The target is a Wzt C-terminal domain-containing protein from Bacteria.

Target sequence: MTQRPSALPIELVYSILCDDVRLEVGNKLTFVGVFSAIFVPHLPATILKFAVVHHWRGEGTYLSEVRILSPDRKQAIAASHPASFSIPPGGYADNVTIFANVTLPVTGTYVVQTLVNSALFHEQPLPVGLLSEEEARRFPLVPPIGDRVH

Starting binder sequence: MYRYRVVVDGEEYEVESPVPLSPEEVEAEVRRKLREDEFMRKDDELARSGIKFIANISVENEYSDGSVSSSFKMVLHVNGKRITFRASKTLRRR

Co-folded model of the target and the binder:
């Protein structure tokens, strides 16, 4: 995990992958099913939903983008539109980017890129692998949409 | 941290707050949470129907003497349409 040097007065405090994010009273977040890798019974696999969560400190208004690159970095499997966020003085900001029904074509280590103002700010690996034959037998049959194990 | 238990529409909820809340404020928090959960459930419904989409959720929190100000924004991109939801609130300490 690397955070690139930046002239901007912001810091990415953490970046996590999880199955879902719930908004609690007081706008607190609950991260459900935090993971570091995806395992599926077969590929290509369509992942129902997952989230990338970024926690920012600093101040100012910025554009964020999140991209998921194939393991060879030649294709963006998914890419969010640029979205503005602001960090209030003396506060913080959380960004949750939800990807729904994204197809992972191959095994390998995908790259989750975070861009701020169109410049690469952070990269994080997303390893994707296959379940063993024994592990695959432990999960229910999945429709063509796919499923994932954590 | 203050914790409250309240029954709203026949269901029991627990509310946490960094400041004391009146009974009316506790119920309002529960009702606000229920409305926000409805929005979050909408994206679950879209995903389970097989629709490919990307959602951006921003939560911005500012701390000041005796208060916490929080705002929420959710932007969905579905079939080329952009849909935005916004809400904000301020909790005061006593």
């Amino acid at each position: 995990m690397t955070q690139r040097p930046s002239a901007l007065p912001i810091e990415l405090v953490y970046s996590i992958l999880c199955d879902d994010v719930r908004l609690e009273v007081g706008n607190k977040l609950t991260f459900v099913g935090v993971f570091s890798a995806i395992f599926v019974p077969h590929l290509p696999a369509t992942i129902l939903k997952f989230a990338v969560v970024h926690h920012w400190r600093g101040e100012g208004t910025y554009l964020s983008e999140v991209r998921i690159l194939s393991p060879d970095r030649k294709q963006a499997i998914a890419a969010s539109h640029p979205a503005s966020f602001s960090i209030p003085p003396g506060g913080y900001a959380d960004n949750v980017t939800i990807f729904a029904n994204v197809t992972l074509p191959v095994t390998g280590t995908y790259v989750v890129q975070t861009l701020v103002n169109s410049a690469l700010f952070h990269e994080q690996p997303l390893p994707v692998g296959l379940l063993s034959e024994e592990e695959a037998r432990r999960f229910p049959l999945v429709p063509p949409i796919g499923d994932r194990v954590h | 941290m203050y914790r409250y238990r309240v029954v709203v529409d026949g269901e029991e909820y627990e509310v946490e707050s960094p400041v004391p809340l009146s009974p009316e404020e506790v119920e309002a928090e529960v009702r606000r949470k229920l409305r926000e959960d409805e929005f979050m459930r909408k994206d679950d419904e879209l995903a389970r129907s097989g629709i490919k989409f990307i959602a951006n959720i921003s939560v911005e929190n500012e701390y000041s003497d005796g208060s916490v100000s929080s705002s929420f924004k959710m932007v969905l991109h579905v079939n080329g349409k952009r849909i935005t939801f916004r809400a904000s609130k301020t909790l005061r300490r006593r």

All structures and binding outcomes here are computer predictions, not measurements.

## Step 1: A47M

Problem: The binder's A47, in helix 1, hydrogen-bonds through its backbone to target N101. Real talk, is A47M bad news for binding?

Solution: Yes, predicted binding suffers, and the start remains the running best. The variant cannot be placed reliably on the target; perhaps methionine needs more room than this spot offers.

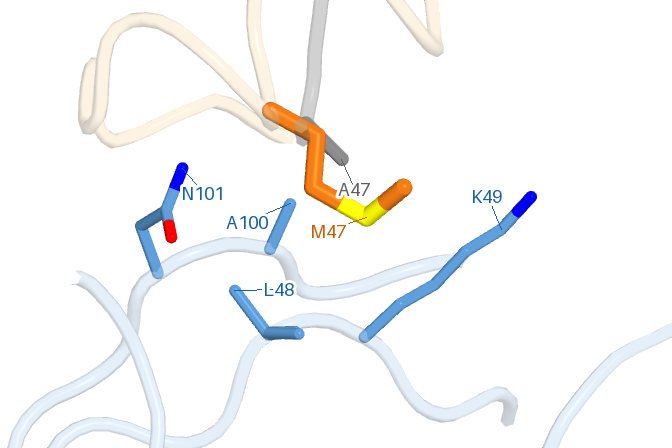
A47M, with the old side chain gray, the new one orange, and target L48, K49, A100 and N101 blue. Here and below, any dashes link polar atoms that lie close in one sampled model; the description keeps to bonds found in a majority of the models.

## Step 2: A55G

Problem: In binder strand 3, A55 pairs backbones with target I98 and rests against it. Good or bad for binding: A55G?

Solution: Neither, the prediction says, so A55 stays. Glycine loses the packing, and binder K73 loses a hydrogen bond to target S84. The backbone pairing survives and may matter more.

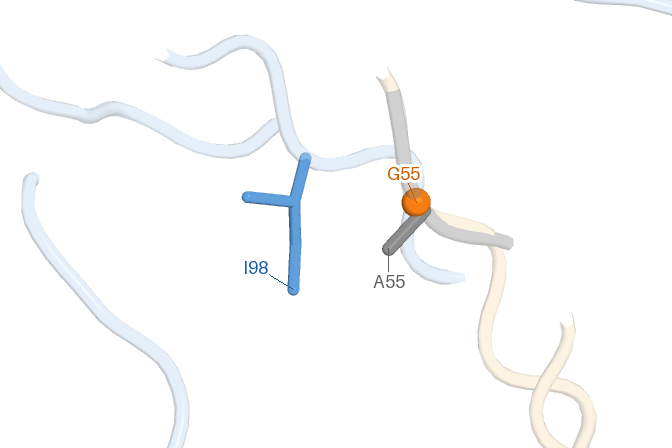
A55G beside target I98.

## Step 3: D44P

Problem: Binder D44, in helix 1, forms a salt bridge with target K49 but lies near the target's like-charged D20. Does the D44P variant hold on more tightly?

Solution: Seemingly not; its predicted grip loosens, and D44 stays. No dependable pose emerges. Proline cannot form the salt bridge and probably distorts the helix.

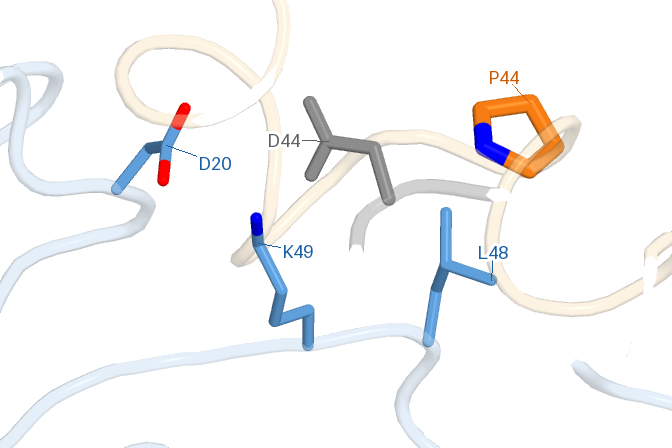
D44P laid onto the earlier pose, near target D20, L48 and K49.

## Step 4: A47F

Problem: A47F puts an aromatic ring where the binder's backbone bonds to target N101. Is it an upgrade over the running best?

Solution: No, it's a predicted downgrade, and alanine stays. The pose is too uncertain to read, but two bulky replacements faring poorly suggest limited space.

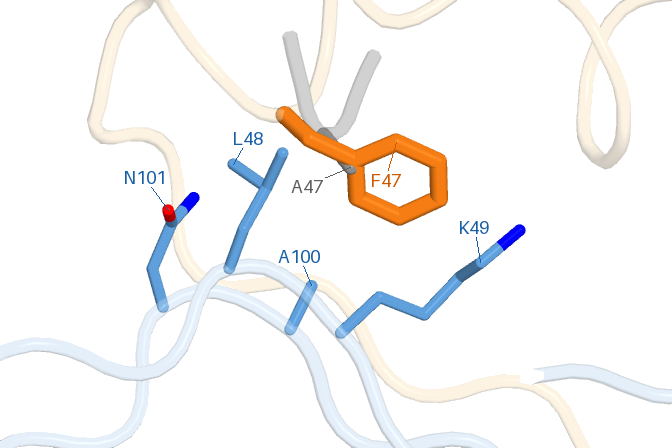
A47F among target L48, K49, A100 and N101.

## Step 5: R32F

Problem: Binder R32, in helix 1, hydrogen-bonds to target N27. Does R32F compromise binding relative to the running best?

Solution: No, it's a large predicted improvement, and it carries forward. Phenylalanine only grazes target N27, and binder K33 loses its hydrogen bond to target L23's backbone. These contacts don't explain the gain, though a nonpolar ring may suit the neighborhood of target L23 and V25.

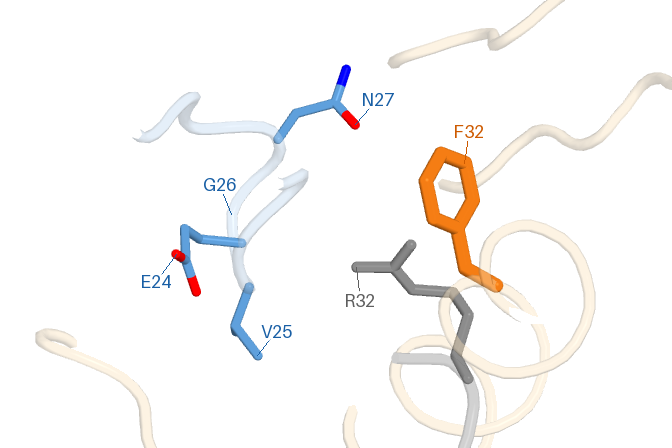
R32F near target E24, V25, G26 and N27.

## Step 6: V59L and N61V

Problem: In binder strand 3, V59 touches target N27 and pairs backbones with target D94. Binder N61 meets target Y92 through backbone pairing, another hydrogen bond and packing. Are V59L and N61V together bad news?

Solution: No, good news: predicted binding rises, and both join the running best. The backbone pairings persist, while V61 trades the extra hydrogen bond for contact with target N27. Binder K33 regains its bond, and binder M40 meets target I98. Snugger packing may help, but neither swap can be credited alone.

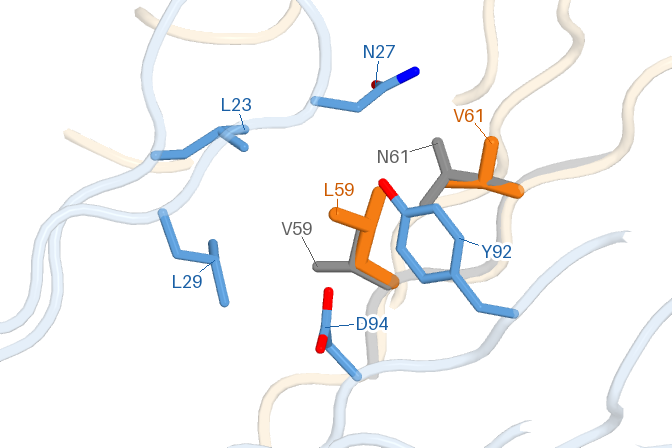
V59L and N61V with target L23, N27, L29, Y92 and D94.

## Step 7: I54Y and V61T

Problem: Along binder strand 3, I54 lies against target S80 and F99, and V61 against target N27 and Y92. Good or bad for binding: I54Y with V61T?

Solution: Neither, as modelled, and neither swap is kept. Tyrosine adds hydrogen bonds to target H81, while threonine loses touch with target N27. Contacts also come and go elsewhere, so gains and losses may cancel.

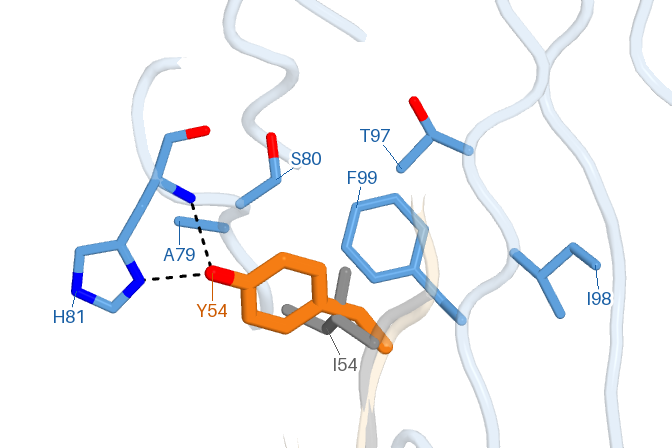
I54Y near target S80, H81 and F99.

## Step 8: F32L and K52W

Problem: Binder F32 now leans on target L23, and binder loop residue K52 on target N101. Does the variant with F32L and K52W hold on more tightly?

Solution: Seemingly not; its predicted grip loosens greatly, and both swaps are dropped. L32 lands on a different patch, target L63, P82 and A83, while W52 pairs backbones with target A100. The binder appears to have shifted, and either swap could be responsible.

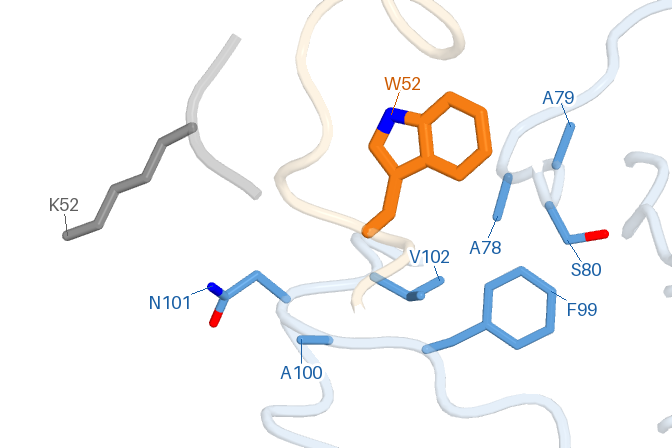
K52W near target F99, A100 and N101, with the old binder laid onto the new pose.

## Step 9: A47L and K52I

Problem: Binder A47 touches target L48 and bonds to target N101, which binder K52 also touches. Is A47L with K52I an upgrade?

Solution: No, it's a steep predicted downgrade, so the running best stands. I52 keeps the loop's contact, but L47 presses on target K49, whose salt bridge moves from binder D44 to D43. Binder M40 also leaves target I98. Crowding at position 47 would fit the earlier steps, though this pair doesn't isolate it.

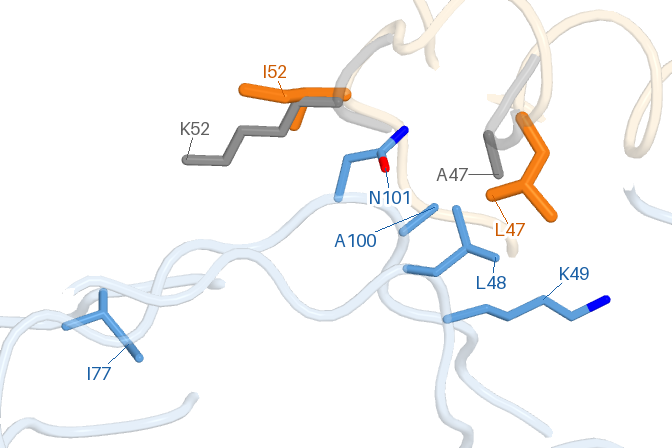
A47L and K52I with target L48, K49 and N101.

## Step 10: E29A

Problem: Binder E29, in helix 1, rests on target V25 and hydrogen-bonds to target G26's backbone. Does E29A compromise binding?

Solution: Yes, it compromises predicted binding, so E29 stays. Alanine loses the hydrogen bond and scarcely reaches target V25, and binder M40 parts from target I98. A new salt bridge from binder E16 to target K28 apparently cannot compensate.

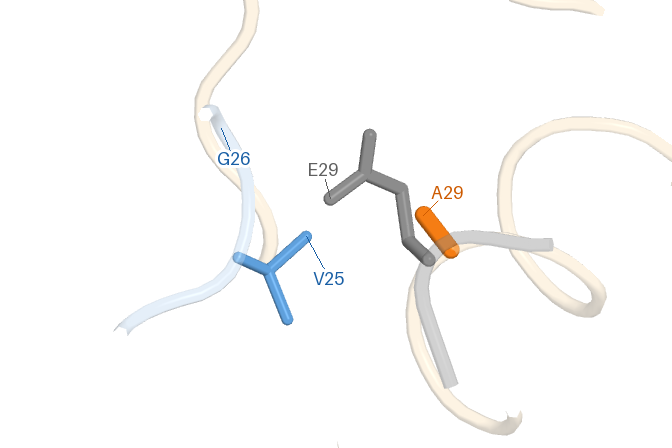
E29A beside target V25 and G26.

## Step 11: E36F

Problem: Binder E36, in helix 1, touches target L23 and hydrogen-bonds to its backbone. Real talk, is E36F bad news?

Solution: No, good news: predicted binding rises sharply, giving a new running best. The ring lies against target R22 and L23. Covering their nonpolar carbons plausibly outweighs losing the hydrogen bond, along with binder L59's contact with target N27 and binder F72's with target L23.

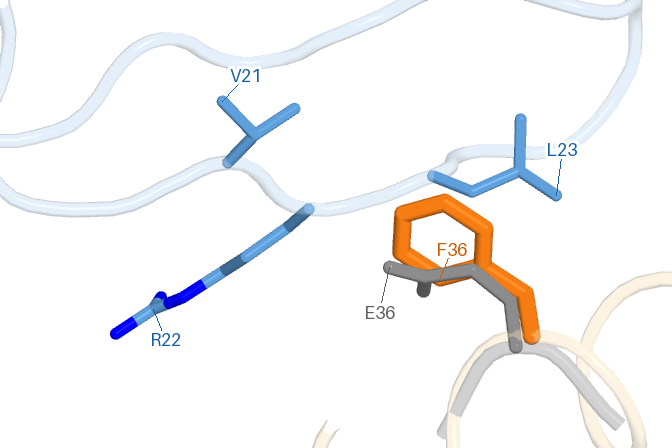
E36F with target V21, R22 and L23.

## Step 12: R48G

Problem: Binder R48, in helix 1, only brushes target L48. Good or bad for binding: R48G?

Solution: Neither good nor bad in the prediction, and R48 stays. Glycine makes similarly faint contact, suggesting this side chain contributes little.

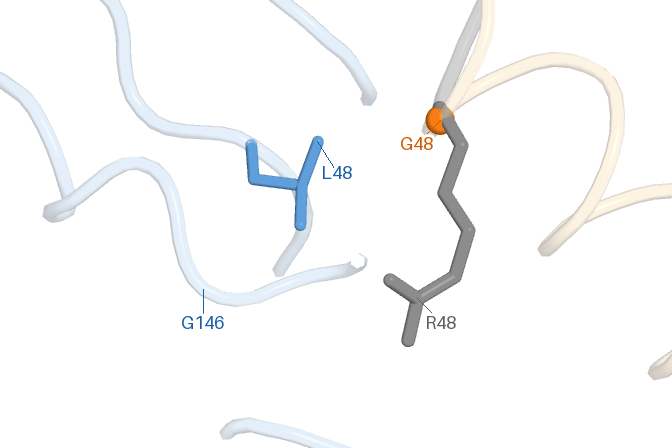
R48G near target L48 and G146.

## Step 13: L59I

Problem: Binder L59 now only pairs backbones with target D94. Does the L59I variant hold on more tightly?

Solution: Seemingly not; its predicted grip stays similar, and leucine remains. Isoleucine keeps the pairing and nestles against target L29 and D94, while binder F36 loses target R22, possibly an even trade.

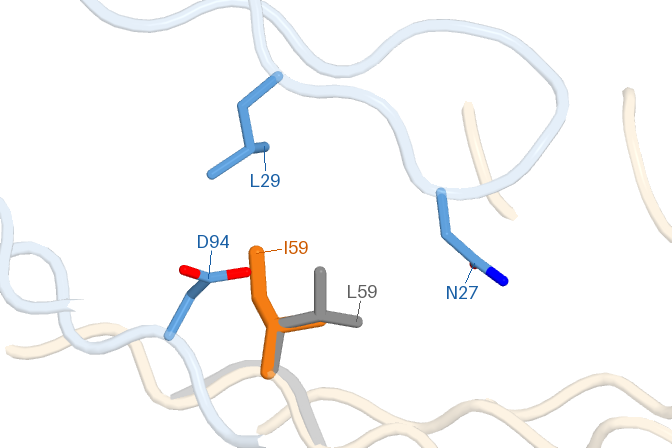
L59I with target N27, L29 and D94.

## Step 14: L59M

Problem: L59M puts a longer, flexible side chain at the same binder position, opposite target D94. Is it an upgrade?

Solution: No, it's a predicted sideways move and isn't kept. Methionine reaches target L23 and N27, and binder F36 and E60 gain contacts too. The backbone pairing, shared by leucine, isoleucine and methionine, may count for more than the extra packing.

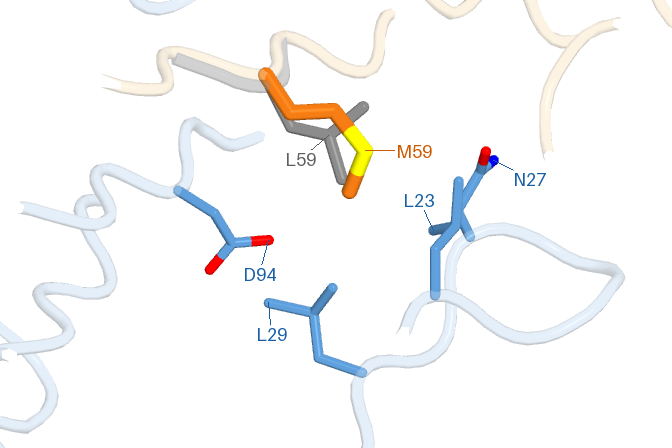
L59M with target L23, N27, L29 and D94.

## Step 15: F53L and Y63L

Problem: In binder strand 3, F53 touches and pairs backbones with target A100, while Y63 lies against target G91 and Y92. Do F53L and Y63L compromise binding?

Solution: No, they match the running best in predicted binding, and neither carries forward. L53 preserves both interactions, while binder L63 just skims target G90 and G91. Neither ring seems essential.

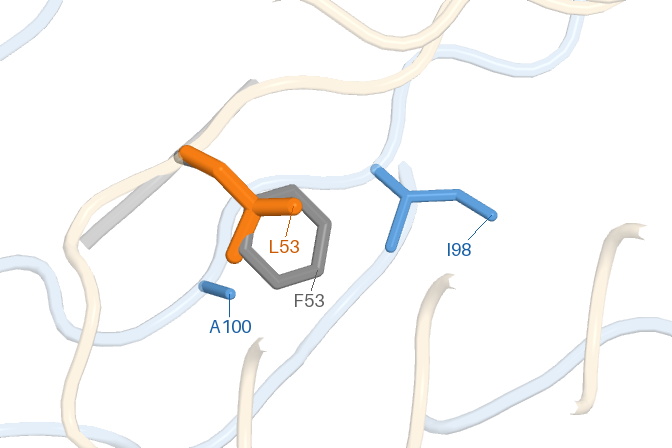
F53L beside target I98 and A100.

## What the target wants

The best design overall carries R32F, E36F, V59L and N61V. It is predicted to bind far better than the start, with a confidently modelled interface.

Final sequence: MYRYRVVVDGEEYEVESPVPLSPEEVEAEVRFKLRFDEFMRKDDELARSGIKFIANISLEVEYSDGSVSSSFKMVLHVNGKRITFRASKTLRRR

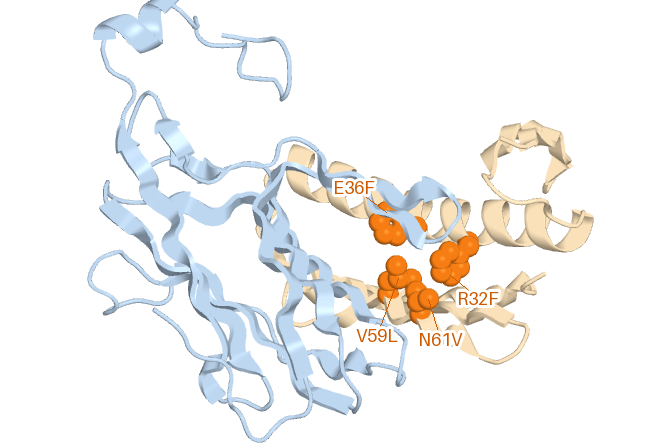
The final complex, with the target pale blue, the binder pale orange and side chains that differ from the start as orange spheres.

The predictions favor a binder strand whose positions 53, 55, 57, 59 and 61 pair backbones with target A100, I98, V96, D94 and Y92. Its side chains tolerate some variety: leucine at 59 with valine at 61 is favored as a pair, and isoleucine or methionine serves about equally at 59.

On the binder's helix, the largest predicted gains come from phenylalanines replacing charged residues at 32 and 36, around target L23. Polar residues still have a place: the predictions favor keeping glutamate at 29, against target V25, and aspartate at 44, opposite target K49. They also favor a small alanine at 47, and argue against adding bulk there, putting proline at 44 or trimming 29 to alanine.